# Redesigning a nanobody against a Burkholderiales DNA-binding protein

The target is a DNA-binding protein from Burkholderiales: MTEAALLDRLDKMASAMQLLAQALGTRLTREQLAQRLGIHRNTLRIRLQQDPRFPRPASDGRWLLSEIVEWEQSQHH

The starting nanobody, numbered sequentially rather than by an antibody scheme: QVKLQESGGGLVQPGESLTLSCAVSVRLNEDYVMGWYRQAPGKQREMVASILDDGTAVYLDSVKGRFTVSRDNTKNTVKLQMNSLKPEDTAIYYCNANYLSDDAYGEYWGQGTQVTVSS

A model of the two together, with the target as the first chain:
């Protein structure tokens, strides 16, 4: 592997890591989360009140996408 | 800061009725889910009833048909009509507010009111 080829691979890895970090840091509003889950926003409010395992938003009313993904994956176990 | 004040608890005989009331210190709107929870001695707190701004209500199975939740946004009050009370309904009843908008989230609780149904 040439030095140029190695530098190109490292640059591509860094770009991919940056995109992953941005996706992990993505935060969803109430409307965005309702759209993702395919439910009405009122159903979302009821679920938040009634299901202690459902992720809680921060005080600014927004969810961390990574916590939503974890919760979605736990529904298959 | 949302403050909730319950009233209307008391001691009754089986089959009697009570109305609980919850005064809310802020204007109620569509972003609030209001509800009633109860906790009996030695048991975990459980949801009894919830109500949305549009009047949609959800009930604990054991109280369906006996309890009715309502809200009056102009008076900033939430009520729980409890009919056909049973000894197993004995608990401290708490008013709860869950606020969720696109820019804020909060959960608020009252201090509770005791309901005792004699056995």

Every structure and change in binding here is a computed prediction, not a measurement.

## L100→P and S101→R

Would swapping the starting design for a mutant with L100→P and S101→R in CDR3 improve binding? No, the prediction is a large setback.

Binder L100 rests against target R30 and W63 and hydrogen-bonds through its backbone to target R45, while binder S101 only grazes the surface. The mutant cannot be placed reliably. Proline restricts the backbone and arginine adds positive charge near target R30, so either could be responsible.

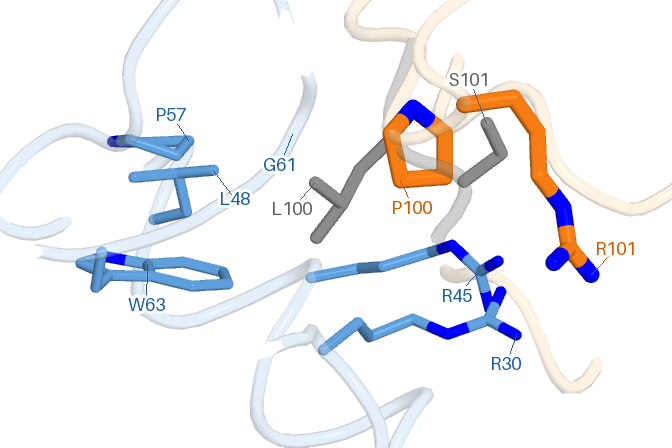
L100→P and S101→R overlaid on the earlier pose, with old side chains gray, new ones orange and target residues, including R30, R45 and W63, blue. Each close-up shows one of several predicted models, with close polar atoms joined by dashes; the text counts only contacts that most of the models share.

## G35→E and E107→K

Does binding rise after G35→E in CDR1 and E107→K in CDR3? No, predicted binding falls sharply.

Originally, binder G35 just reaches target Q49, and binder E107 brushes target R56. Afterwards, no convincing complex emerges. Glutamate may not fit where glycine sits, and lysine may be repelled by the target's arginine.

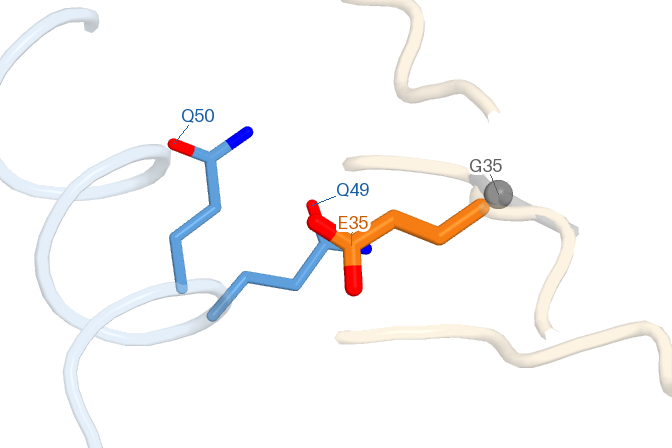
G35→E overlaid on the earlier pose, beside target Q49 and Q50.

## S50→R

Where does the CDR2 mutant S50→R stand relative to the starting design? Behind it in predicted binding.

Binder S50 hydrogen-bonds to target Q49, and with arginine there the nanobody's position becomes uncertain. A long, charged side chain probably cannot use the space that suits a small hydroxyl.

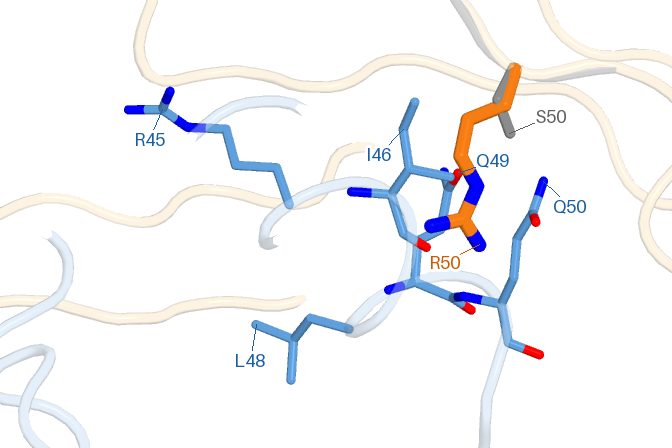
S50→R overlaid on the earlier pose, near target I46, Q49 and Q50.

## V33→Y and L52→A

Are V33→Y in CDR1 and L52→A in CDR2 likely to strengthen binding? No, they are predicted to weaken it.

Binder V33 lies against target R45, and tyrosine keeps that contact while also reaching target Q49. But alanine gives up binder L52's packing against target N42 and I46, and binder S50 loses its hydrogen bond to target Q49. These losses may outweigh whatever the ring adds.

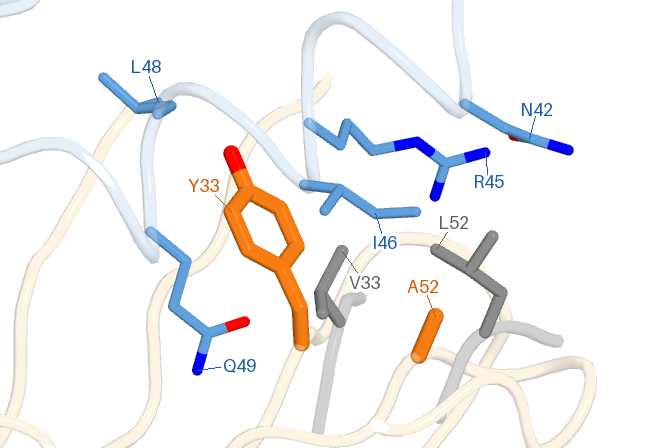
V33→Y and L52→A with target N42, R45, I46 and Q49.

## L100→F and S101→G

Is the CDR3 mutant with L100→F and S101→G worth pursuing? No, it is predicted to bind far worse.

Binder L100's fit against target R30 and W63 gives way to an unsettled complex. Phenylalanine is still hydrophobic, but its broad ring may be the wrong shape, and glycine next door may loosen the loop.

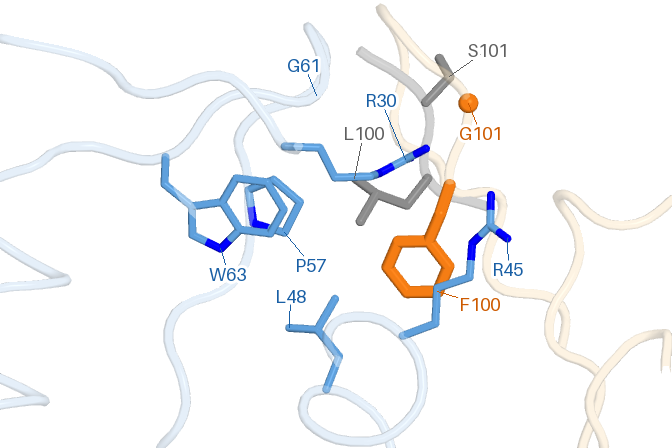
L100→F and S101→G with target R30, R45, L48 and W63.

## S101→A and Y105→R

Would adopting S101→A and Y105→R in CDR3 improve our binder? No, modelled binding suffers a major setback.

Binder Y105 packs against target L48, P57 and S59, and its backbone hydrogen-bonds to that of S59. The mutant has no dependable placement. Trading the ring for a flexible, charged chain seems more disruptive than trimming the lightly engaged binder S101, though this pair cannot separate the effects.

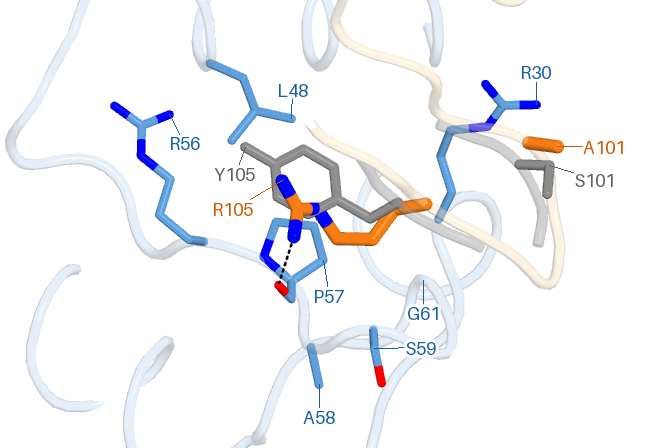
Y105→R and S101→A with target L48, P57, S59 and G61.

## L52→V

Does binding rise after L52→V in CDR2? Yes, predicted binding rises, making this the best design so far.

Valine touches target N42 and I46 just as leucine does. Over in CDR3, binder D102 gains packing against target T29 and a hydrogen bond to the backbone of target R30. The shorter side chain may let the nanobody seat better while keeping contacts that alanine loses.

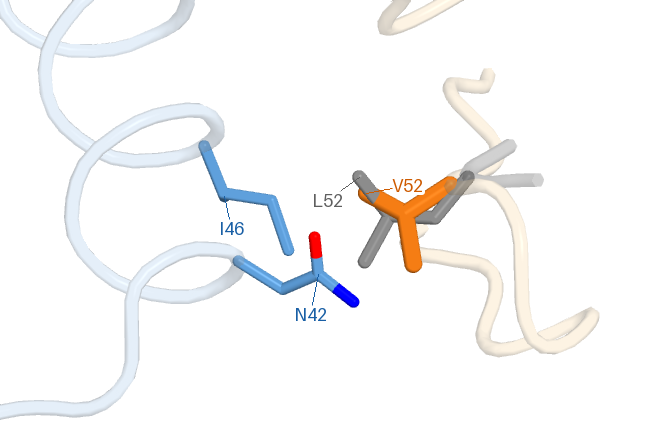
L52→V beside target N42 and I46.

## V52→L and L100→K

Where does a mutant with V52→L in CDR2 and L100→K in CDR3 stand against the best design so far? Far behind in computed binding.

Binder V52 contacts target N42 and I46, and binder L100 nestles among target R30, R45 and W63. The mutant finds no clear binding position. Since V52→L merely restores the starting residue, which supports a defined complex, lysine is the likely cause, perhaps because it puts positive charge between arginines.

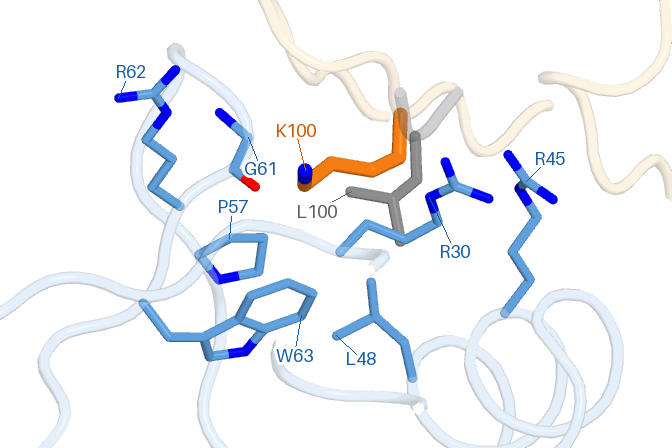
L100→K overlaid on the earlier pose, among target R30, R45 and W63.

## V33→E and L100→F

Are V33→E in CDR1 and L100→F in CDR3 likely to strengthen binding? No, they are expected to weaken it greatly.

Binder V33 and L100 both press against target R45. Glutamate could in principle pair with that arginine, but no trustworthy arrangement appears. Burying a charge or accommodating a ring may disturb the packing.

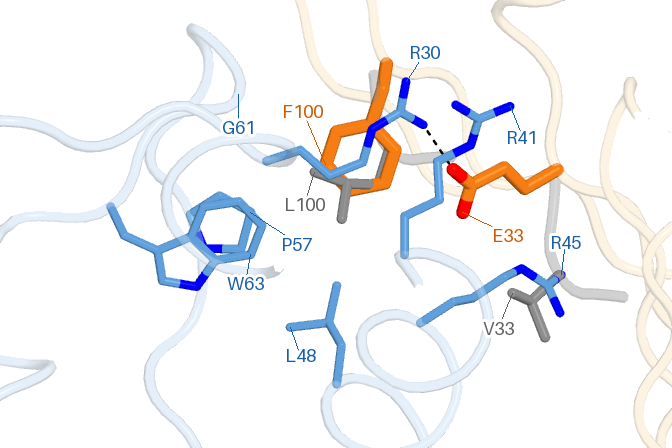
L100→F and V33→E with target R30, R41, R45 and W63.

## D31→Q and S101→Q

Is it worth pursuing D31→Q in CDR1 together with S101→Q in CDR3? No, modelled binding is much worse.

Binder D31 forms a salt bridge with target R45, while binder S101 skims target R30, R45 and G61. The mutant's placement is unresolved. Neutral glutamine cannot replace the charge pairing, and extra bulk at binder position 101 may also contribute.

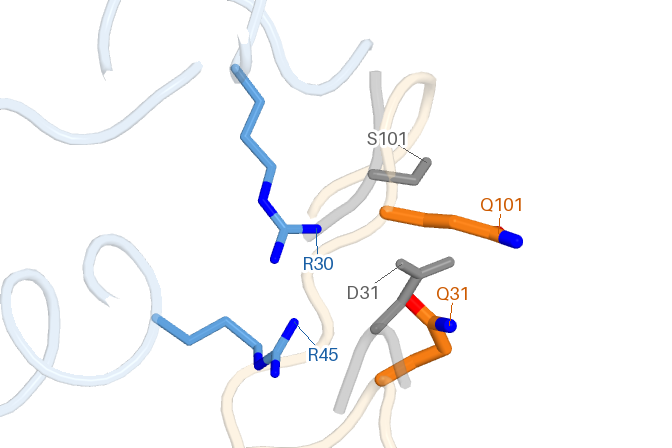
D31→Q and S101→Q beside target R30 and R45.

## N96→L and D103→R

Would replacing the best design so far with the CDR3 mutant carrying N96→L and D103→R improve binding? Yes, it is a predicted improvement, and both substitutions are carried forward alongside L52→V.

Binder N96 hydrogen-bonds to target Q49, whereas leucine packs against it. That glutamine finds new hydrogen-bond partners in binder N98 and the backbone of binder V33, so it appears to gain nonpolar cover while its polar end stays satisfied. Binder position 103 makes only glancing contact around target D60 with either side chain. The contacts point toward leucine, but this mutant alone cannot assign credit.

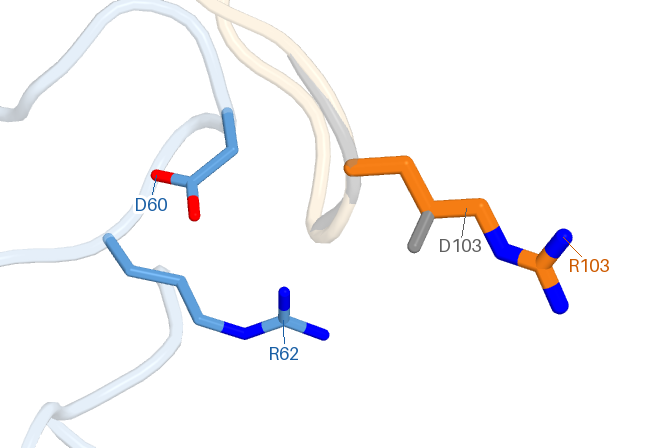
D103→R near target D60 and R62.

## L100→F and S101→E

Does binding rise after L100→F and S101→E in CDR3? No, computed binding drops steeply.

Binder L100 now packs among target R30, R45, L48 and W63, with binder S101 at the fringe. Although glutamate complements the nearby arginines in charge, the mutant yields no reliable complex. Phenylalanine has fared badly with every accompanying substitution, which suggests a poor fit, though it is not tested alone.

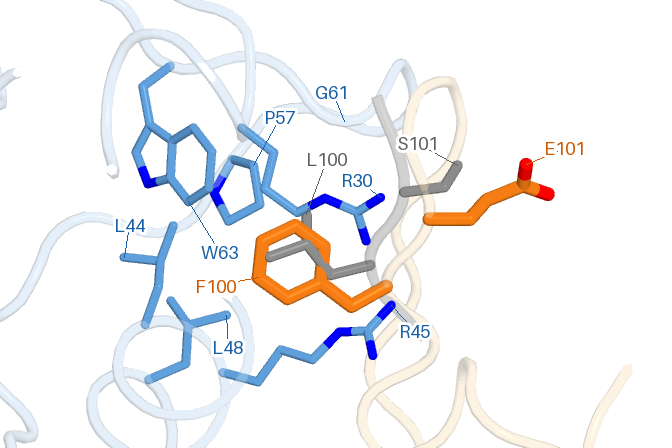
L100→F and S101→E with target R30, R45, L48 and W63.

## Y105→L

Where does the CDR3 mutant Y105→L stand relative to the best design so far? Behind it, according to the prediction.

Leucine keeps tyrosine's packing against target P57 and S59 and the backbone bond to S59, and adds target A58. Elsewhere, binder D31 switches its salt bridge from target R45 to R30, and binder V33 loses its hold on target Q49. New links from binder D53 to target R41 and from binder N98 to target R45 apparently do not compensate. The ring may help orient the whole interface.

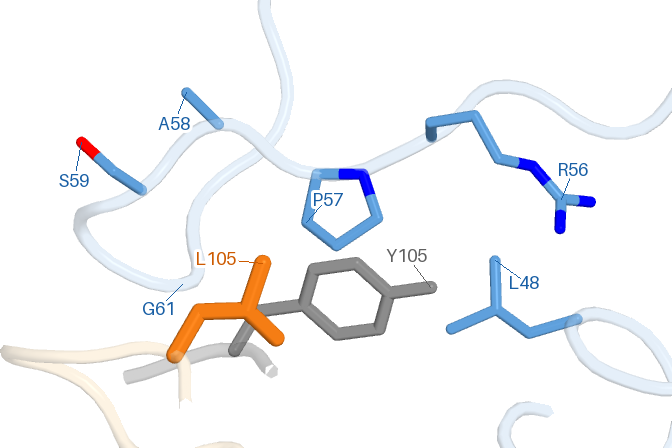
Y105→L beside target P57, A58 and S59.

## D31→S

Is D31→S in CDR1 likely to strengthen binding? No, it is predicted to weaken it severely.

Binder D31 holds target R45 through a salt bridge and a backbone hydrogen bond, whereas serine scarcely reaches it. Binder D102 also loses its bonds to the backbone of target R30 and E31, although binder L100 gains contact with target G61. This substitution stands alone, strengthening the inference that negative charge matters here.

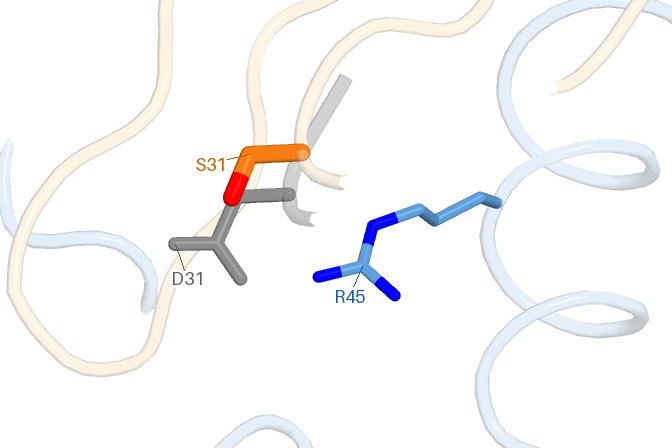
D31→S beside target R45.

## A104→G

Is the CDR3 mutant A104→G worth pursuing? Not for binding, which is predicted to be about unchanged, so alanine stays.

The backbone hydrogen bond between binder A104 and target D60 fades to a light touch. Binder D102 loses contacts along target T29 to E31, while binder E30 gains a backbone hydrogen bond to target R45. The contacts do not readily explain why these losses cost so little.

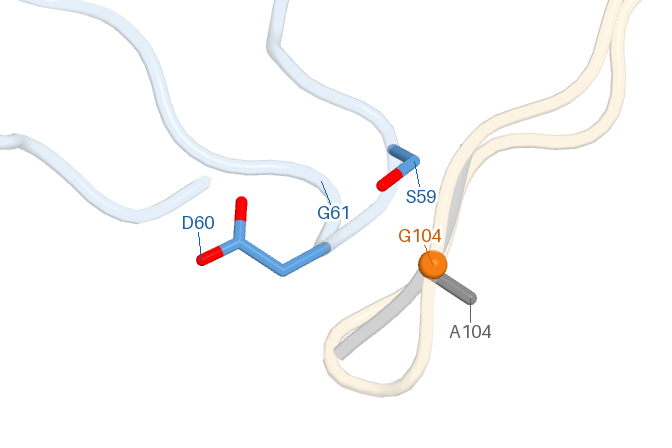
A104→G with target S59, D60 and G61.

## R103→D

Would swapping in the CDR3 mutant R103→D improve binding? No, the prediction is a lateral move, so arginine stays.

Binder R103 only skirts target S59 to G61. Restoring aspartate creates a salt bridge with target R62 without evident benefit, perhaps because water competes for charges at the interface's edge. This reversal also isolates N96→L, which appears to account for the earlier gain.

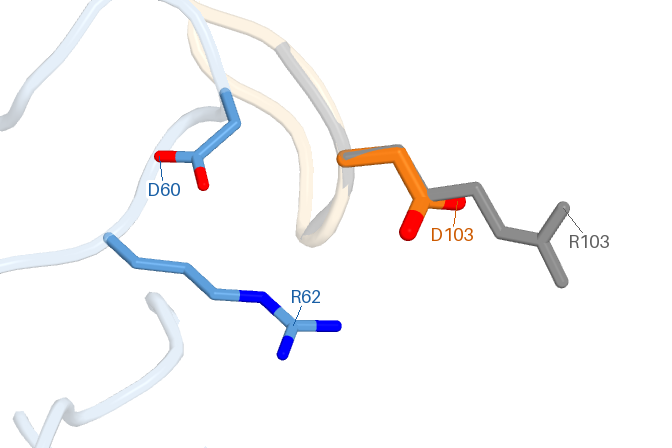
R103→D near target D60 and R62.

## The resulting design

The best design overall carries L52→V, N96→L and D103→R. It is predicted to bind far better than the start, with a confidently modelled interface.

Its sequence is: QVKLQESGGGLVQPGESLTLSCAVSVRLNEDYVMGWYRQAPGKQREMVASIVDDGTAVYLDSVKGRFTVSRDNTKNTVKLQMNSLKPEDTAIYYCLANYLSDRAYGEYWGQGTQVTVSS

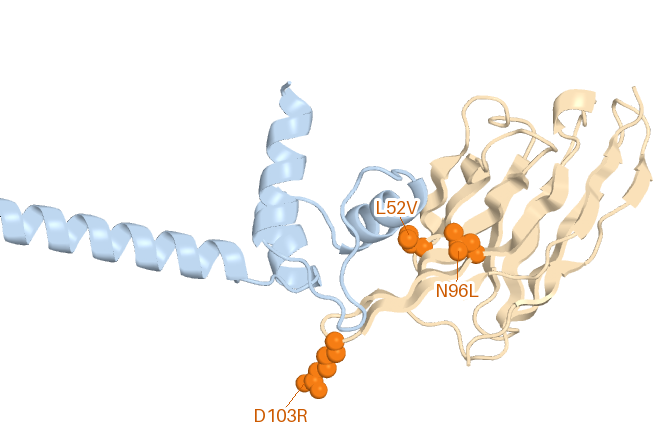
The whole final complex, with the target pale blue, the binder pale orange and side chains that differ from the start as orange spheres.

## What this target wants from a binder

The predictions favor a binder that meets target R30 and R45 with both negative charge and nonpolar packing. Binder D31 pairs with R45, binder D102 pairs with R30, and binder L100 sits between those arginines against target L48 and W63. An aromatic Y105 on the binder is preferred against the target loop at P57 and S59.

Along the target helix from N42 to Q50, the predictions favor modest hydrophobic side chains, with valines at binder positions 33 and 52 and leucine at 96. Small polar residues, binder S50 and N98, supply hydrogen bonds to target Q49. Binder positions 103 and 104 tolerate the alternatives tried.

On the binder, the predictions argue against neutralizing D31, putting arginine at 50, removing the ring at 105 or putting lysine at 100. Proline and phenylalanine at 100, glutamate at 33 or 35 and alanine at 52 also look unfavorable, although that evidence comes only from paired substitutions.